Engineer: The target is MoaE, an archaeal protein of molybdenum cofactor biosynthesis. Its sequence, possibly just one domain, is: MIRVTKNDFSVEEELRHLKNPSVGGIVTFVGVVRAESEERLVDSMEIEVYPEMAEKQLQIIRGEAIKKFSVEEILIVHRYGDLMVGDNIVLIAVSARHRDSAFDACRYVIDELKKRVPIWKKEHTPTGACWVEVGRPDEN

The starting design is an 86-residue minibinder: QSVYDRVYDAVEKFLEENPDVEIEGEIEAKEDEDGIRFLGPFRQVEDEDDEDIELNVIGKIYVNGEPAFLEVKVDKDGNITVEIVQ

In silico complex, binder last:
Amino acid sequence: MIRVTKNDFSVEEELRHLKNPSVGGIVTFVGVVRAESEERLVDSMEIEVYPEMAEKQLQIIRGEAIKKFSVEEILIVHRYGDLMVGDNIVLIAVSARHRDSAFDACRYVIDELKKRVPIWKKEHTPTGACWVEVGRPDEN
Amino acid sequence: QSVYDRVYDAVEKFLEENPDVEIEGEIEAKEDEDGIRFLGPFRQVEDEDDEDIELNVIGKIYVNGEPAFLEVKVDKDGNITVEIVQ
């Protein structure tokens, strides 16, 4: 289940999509906009996306993780547009029979997302705007 | 010549030929245990629908100040195509 959207989302409501009698655990990652990045205050974040390609890459990553870790389902919701400090950026939720698989798959998905998905994040600070580089030490 | 250098040269040539197109930032790449990964305004993507494409790179650009995307494809014969996607 993949969604790339400008709209805010409820983690609780999204997790209901993963309900299944065979599920033993759900592991989640929620990326949020921080108030500080690279020792600078962050006022807001602008996220740009190539939507069709981003969804395509997320579907590929999801498929890889399901096969590799034998998990039940992977939900990915990624926002774009103008976000404020404290806003949710991304939800990755993995449902699995066993928790070890869910943790491994969740870690795989977020790491691959950051490498392969055409999403660009710009942080607005009091002194100007900076693009967030992939692989930066404090990138969430 | 590395695939990074070939993509870089193709994009630079494209920018020289299309002065209304701007890239925000520098084209960078890093090598890690998984190979070479593009950084900055570019992302390397997978294209499962076209078996003849060896590399597909998406760049964040502006055309006369308006947001757009650059698609750079390298096929199995080493041919490089550079196209604007809006």

What is the site like?

Analyst: On the target, strands carry Glu48, Trp120, Lys122 and Trp131, loops supply Tyr50 and Pro118, and helices add Met53, Gln57 and Lys115. Every structure and effect discussed here is computed, not measured.

Engineer: How does E48Q change affinity for the target?

Analyst: It probably leaves it unchanged. The binder's Glu48, in a loop, rests against the target's Ile60, and glutamine does the same. That contact seems not to need a charge, so the parent, our best design so far, stays.

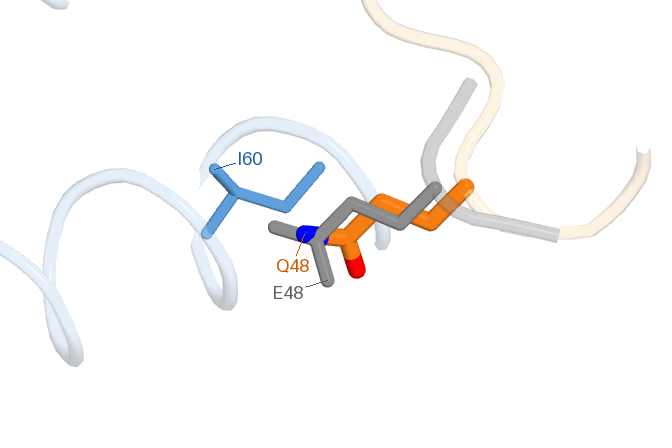
E48Q beside the target's Ile60, with the old side chain gray, the new one orange and target residues blue. Here and below, any dashes link polar atoms that lie close in one sampled model; the description keeps to bonds found in a majority of the models.

Engineer: Does the K60R design outperform the parent?

Analyst: Yes, it is predicted to. On the binder's fifth strand, Lys60 lies against the target's Trp120 and forms a salt bridge with the target's Glu48. Arginine keeps both and also reaches Trp131, though the binder's Pro41 loses a backbone hydrogen bond to Trp120. The broad, flat guanidinium group plausibly suits these aromatic rings. K60R is carried forward.

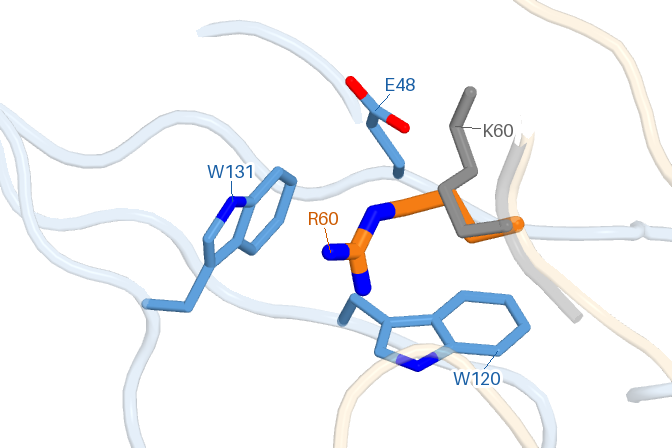
K60R with the target's Glu48, Trp120 and Trp131.

Engineer: Does E46D compromise recognition of the target?

Analyst: No, predicted recognition is unaffected. Either acid in this binder loop forms a salt bridge with the target's Arg116, sits near the like-charged Glu64 and hydrogen-bonds through the backbone to Gln57. Shortening the side chain changes little, and Glu46 stays.

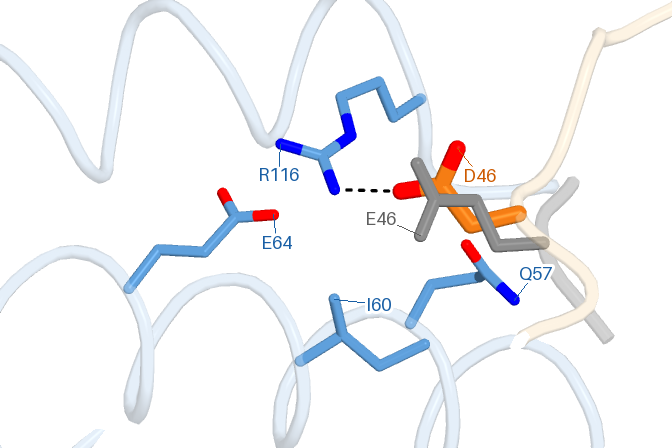
E46D with the target's Gln57, Ile60, Glu64 and Arg116.

Engineer: After P41F, V45Q and F69S together, does the binder bind more or less avidly?

Analyst: Far less avidly, the prediction suggests, and no reliable pose emerges. In the parent, the loop residue Pro41 only grazes the target's Trp120, but Val45 packs against Met53, Gln57 and Pro118, and the strand residue Phe69 covers Val49, Tyr50 and Trp120. Making those last two side chains polar could undo much hydrophobic packing, though no single mutation can be blamed.

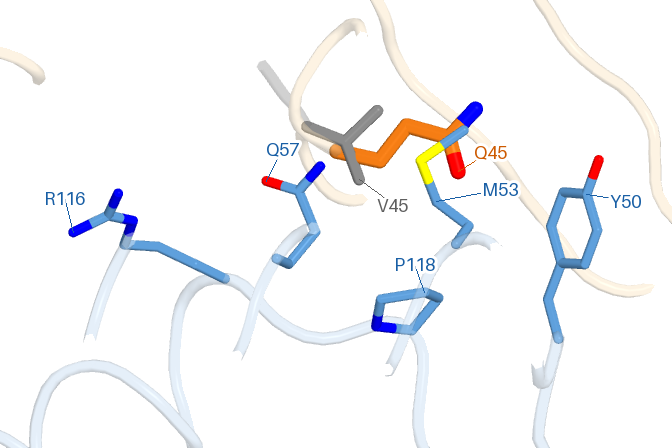
V45Q laid onto the parent's pose, with the target's Tyr50, Met53, Gln57, Arg116 and Pro118.

Engineer: Where does R60A land relative to the parent?

Analyst: Far below it in predicted binding. Alanine still touches the target's Trp120 but reaches neither Glu48 nor Trp131. The binder's Tyr62 also loses its hydrogen bond to that glutamate, and new contacts elsewhere do not compensate. The position appears to need a long, positive side chain.

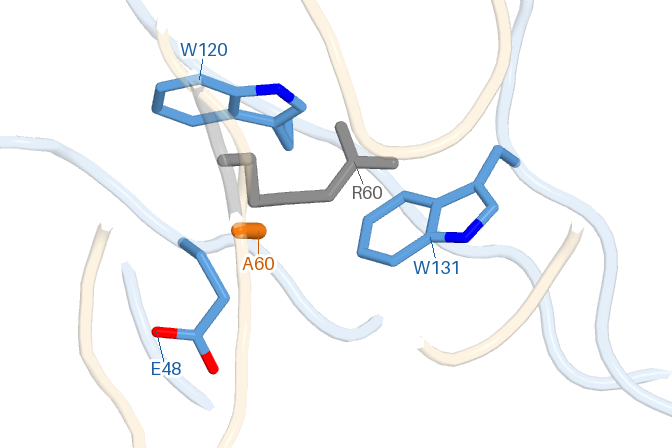
R60A with the target's Glu48, Trp120 and Trp131.

Engineer: If R37I were built, would it beat the parent?

Analyst: Probably not; they would be even. Arg37, on the binder's third strand, sits close to the target's similarly charged Lys115. Isoleucine replaces that pairing with simple packing, yet gains nothing, so any repulsion may be mild. Arg37 stays.

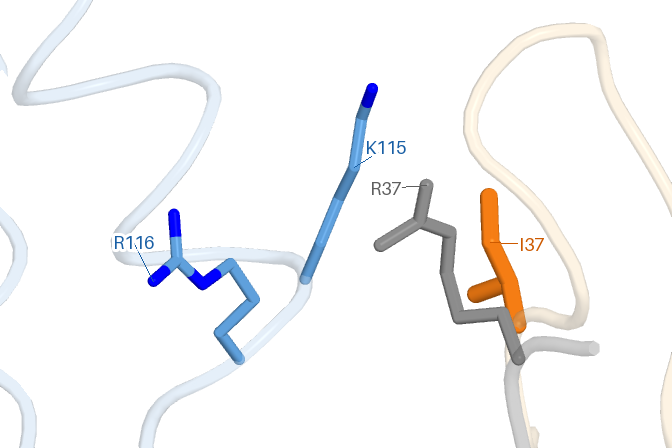
R37I with the target's Lys115 and Arg116.

Engineer: What does R60P do to affinity?

Analyst: It probably lowers it sharply, and the binder can no longer be placed with confidence. Proline lacks the reach and charge that arginine offers the target's Glu48, Trp120 and Trp131. It also has no backbone amide hydrogen, so it may disrupt the binder's strand.

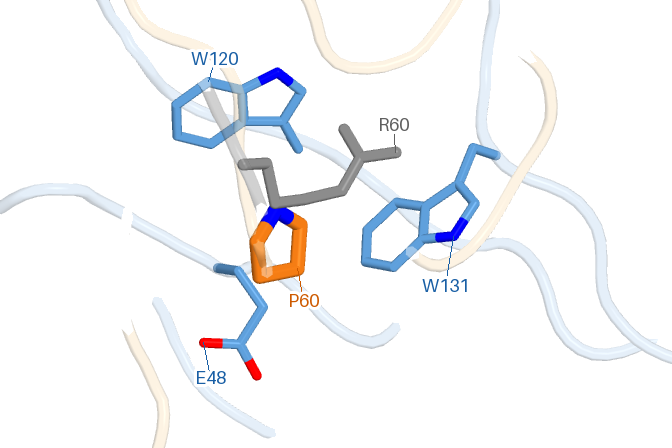
R60P with the target's Glu48, Trp120 and Trp131.

Engineer: Is I58L an improvement on the parent?

Analyst: No, it is predicted to be far worse, with no trustworthy pose. Ile58, on the binder's fifth strand, nestles against the target's Tyr50, Met53 and Pro118. Leucine is the same size but branches farther from the backbone and favors strands less. I infer that shape matters here, beyond hydrophobicity.

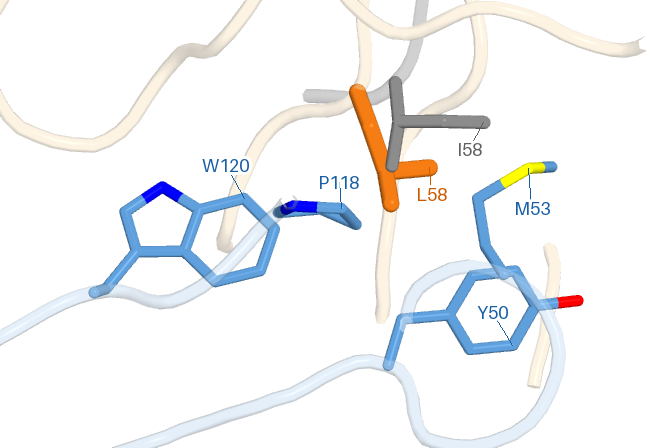
I58L with the target's Tyr50, Met53, Pro118 and Trp120.

Engineer: Does V45A impair recognition?

Analyst: Yes, in the prediction it does. Valine in this binder loop touches the target's Met53, Gln57 and Pro118, whereas alanine keeps only Gln57. The binder's Tyr62 also loses its bond to the target's Glu48. A methyl group looks too small to fill the space.

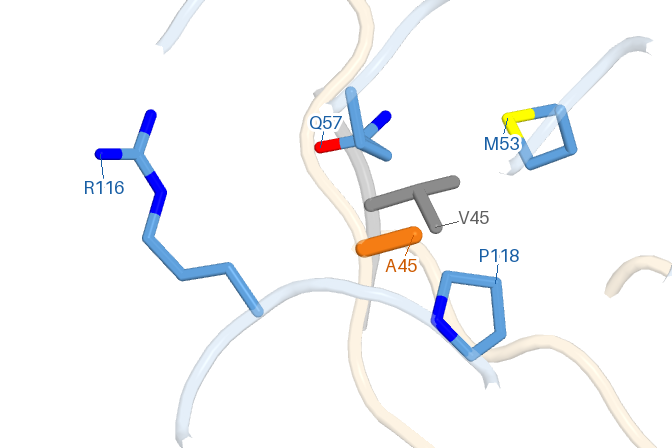
V45A with the target's Met53, Gln57, Arg116 and Pro118.

Engineer: Is binding tighter or looser after F42N?

Analyst: Much looser, according to the model. Phe42, on the binder's fourth strand, only brushes the target's Trp120, and asparagine makes no lasting contact, so direct interactions explain little. Elsewhere, the binder's Glu24 loses its salt bridge to Lys122, Gly40 its backbone bond to Trp120, and Ile58 its packing on Met53. A hydrophobic residue here may support the binder's own structure.

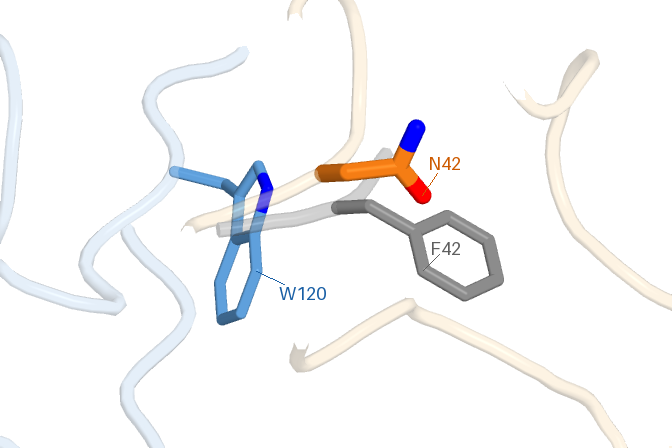
F42N near the target's Trp120.

Engineer: Where does N56F stand against the parent?

Analyst: Above it, as predicted binding goes. Asn56, on the binder's fifth strand, hardly reaches the target's Met53, while phenylalanine packs against it. Aromatic rings pair well with methionine's flexible, sulfur-bearing side chain, which likely explains the gain. N56F joins K60R in the parent.

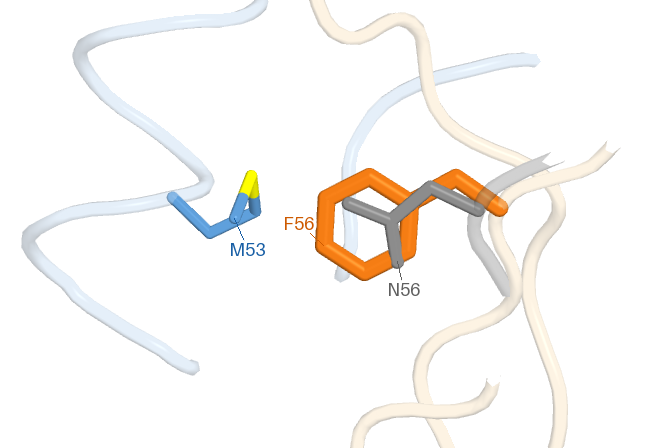
N56F with the target's Met53.

Engineer: Would an E71I design beat the parent?

Analyst: Probably not; it would fall far short. Glu71, on the binder's sixth strand, hydrogen-bonds to the target's Tyr50. Isoleucine packs against that tyrosine but cannot make the bond, which suggests that Tyr50 needs a polar partner at this position.

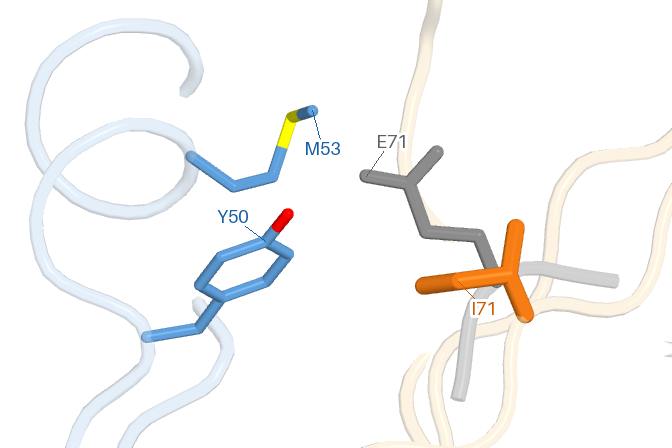
E71I with the target's Tyr50 and Met53.

Engineer: How do L39H, F42L and R43K together change affinity?

Analyst: They probably raise it. On the binder's fourth strand, Arg43 packs against the target's Pro118 and Trp120. Lysine gives up Pro118, keeps Trp120 and hydrogen-bonds to the backbone of Val117 and Ile119, whose carbonyls would suit its amino group. His39, like the leucine before it, only skims the target near Glu133. Leu42 has no steady target contact but remains hydrophobic. The lysine's bonds are a plausible cause, though the credit belongs to the set, and all three are carried forward.

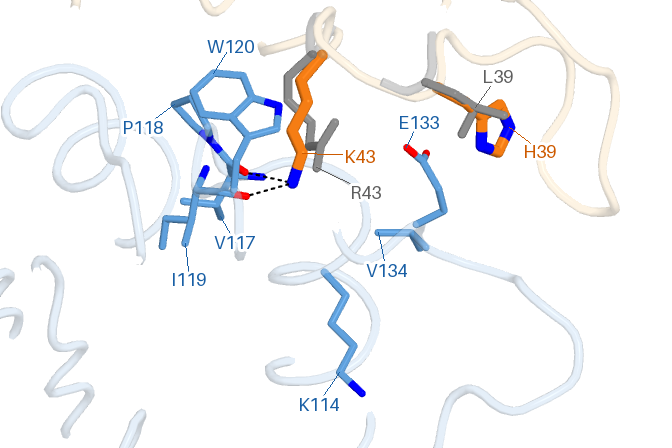
R43K and L39H with the target's Lys114, Val117, Pro118, Ile119, Trp120, Glu133 and Val134.

Engineer: Does a design with P41Y, E46A and F69Y outperform this parent?

Analyst: No, it is expected to underperform badly. The binder's Tyr41 gains a backbone bond to the target's Trp120 and packs on Trp131, Ala46 keeps the backbone bond to Gln57, and Tyr69 adds a bond to the backbone of Val49. However, the binder's Lys43 loses Val117, Val45 loses Met53, and Tyr62 loses the target's Glu48. The new contacts may come at the expense of the established fit, but the mutations cannot be judged separately.

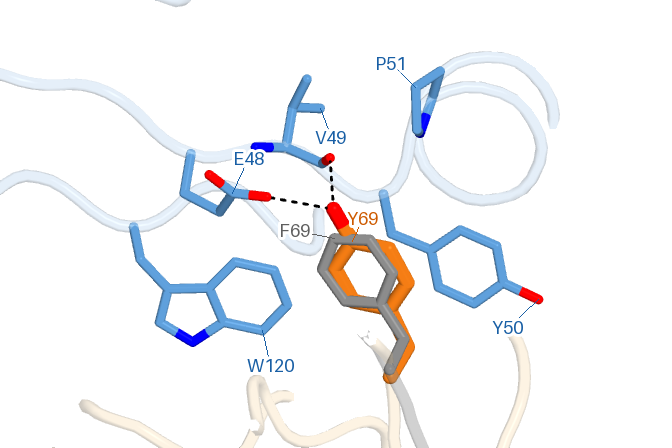
F69Y with the target's Glu48, Val49, Tyr50, Pro51 and Trp120.

Engineer: Does recognition suffer with E33Y?

Analyst: Yes, it is predicted to suffer. Glu33, in a binder loop, makes only glancing contact with the target's Lys115, whereas tyrosine hydrogen-bonds to it. The contacts don't explain the decline, though removing a negative charge near a lysine might contribute.

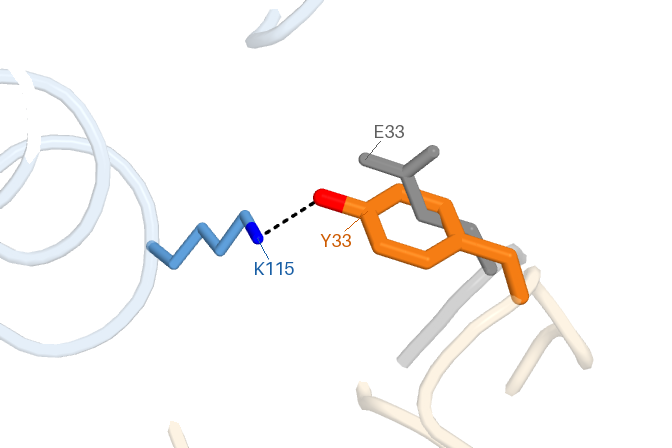
E33Y with the target's Lys115.

Engineer: Does V45Y make the binder more or less avid?

Analyst: Much less avid, the model suggests. In this parent, Val45 touches the target's Met53 and Gln57, and tyrosine extends to Val117 and Pro118. The binder's Arg60 regains a salt bridge to the target's Glu48, but Tyr62 loses its bond there, and Lys43 loses its bonds to Val117 and Ile119. The ring seems to crowd a space that alanine underfills.

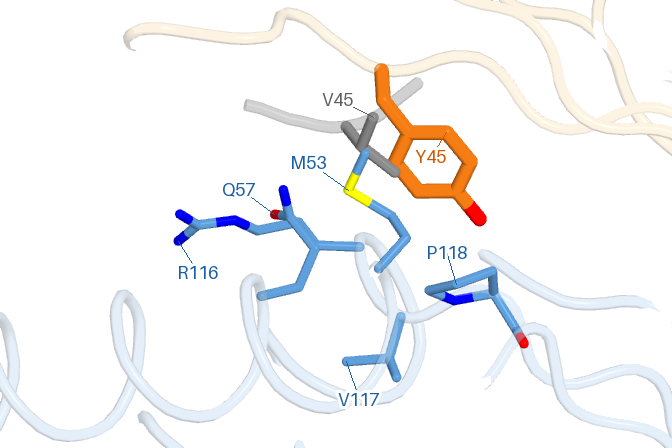
V45Y with the target's Met53, Gln57, Arg116, Val117 and Pro118.

Engineer: Where does the combination of V45P, R60K and F69Y land?

Analyst: Far below the parent in the prediction, and the pose shifts. The binder's Pro45 keeps the target's Met53 but trades Gln57 for Lys56. Lys60 retains arginine's packing and forms a salt bridge with the target's Glu48, while Tyr69 again bonds to the backbone of Val49. The binder's Arg37 moves from Lys115 to Trp120 and Trp131, and the salt bridges from Glu24 to Lys122 and Asp34 to Lys115 disappear. The shift may be the cost, but its cause is not isolated.

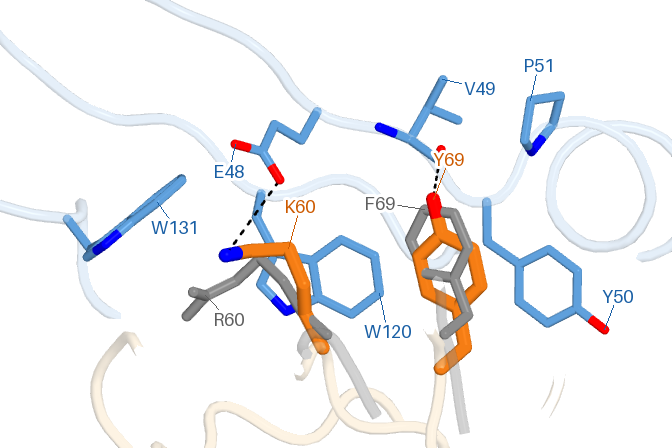
F69Y and R60K with the target's Glu48, Val49, Tyr50, Pro51, Trp120 and Trp131.

Engineer: Would E24S, if built, beat the parent?

Analyst: Probably not; they would be about level. Glu24, on the binder's first strand, forms a salt bridge with the target's Lys122 and a hydrogen bond with Trp131. Serine keeps only the hydrogen bond, so the salt bridge appears dispensable. The parent stays.

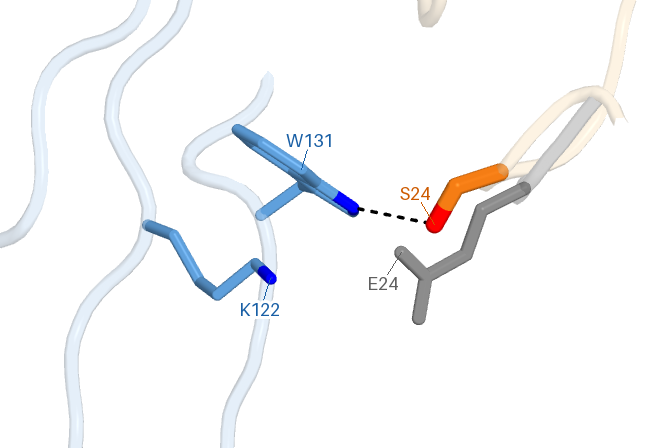
E24S with the target's Lys122 and Trp131.

Engineer: Which design is best overall?

Analyst: The one carrying L39H, F42L, R43K, N56F and K60R. It is predicted to bind far better than the start, with a confidently modelled interface. Its sequence is: QSVYDRVYDAVEKFLEENPDVEIEGEIEAKEDEDGIRFHGPLKQVEDEDDEDIELFVIGRIYVNGEPAFLEVKVDKDGNITVEIVQ

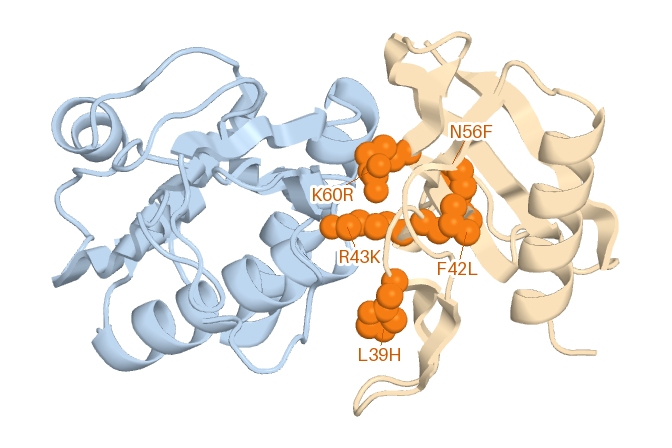
The final complex, with the target pale blue, the binder pale orange and side chains that differ from the start as orange spheres.

Engineer: So what does this target want from a binder?

Analyst: The predictions favor close-fitting hydrophobic cover for the target's Tyr50, Met53 and Pro118. On the binder, that means isoleucine at 58, valine at 45 and phenylalanine at 56. Phe69, covering Tyr50 and Trp120, is worth keeping, although it is only ever changed alongside other positions.

They also favor specific polar partners: binder Arg60 across the target's Glu48, Trp120 and Trp131, and Glu71 bonded to Tyr50. The best design adds Lys43 against the target's backbone at Val117 and Ile119, and Tyr62 bonded to the target's Glu48. Binder positions 24, 37, 46 and 48 tolerate the substitutions tried.

They argue against alanine or proline at binder position 60, leucine at 58, a tiny or bulky residue at 45, a polar residue at 42, and isoleucine at 71. Extra contacts alone are a poor guide, since tyrosine at 33 or 45 adds them while predicted binding falls.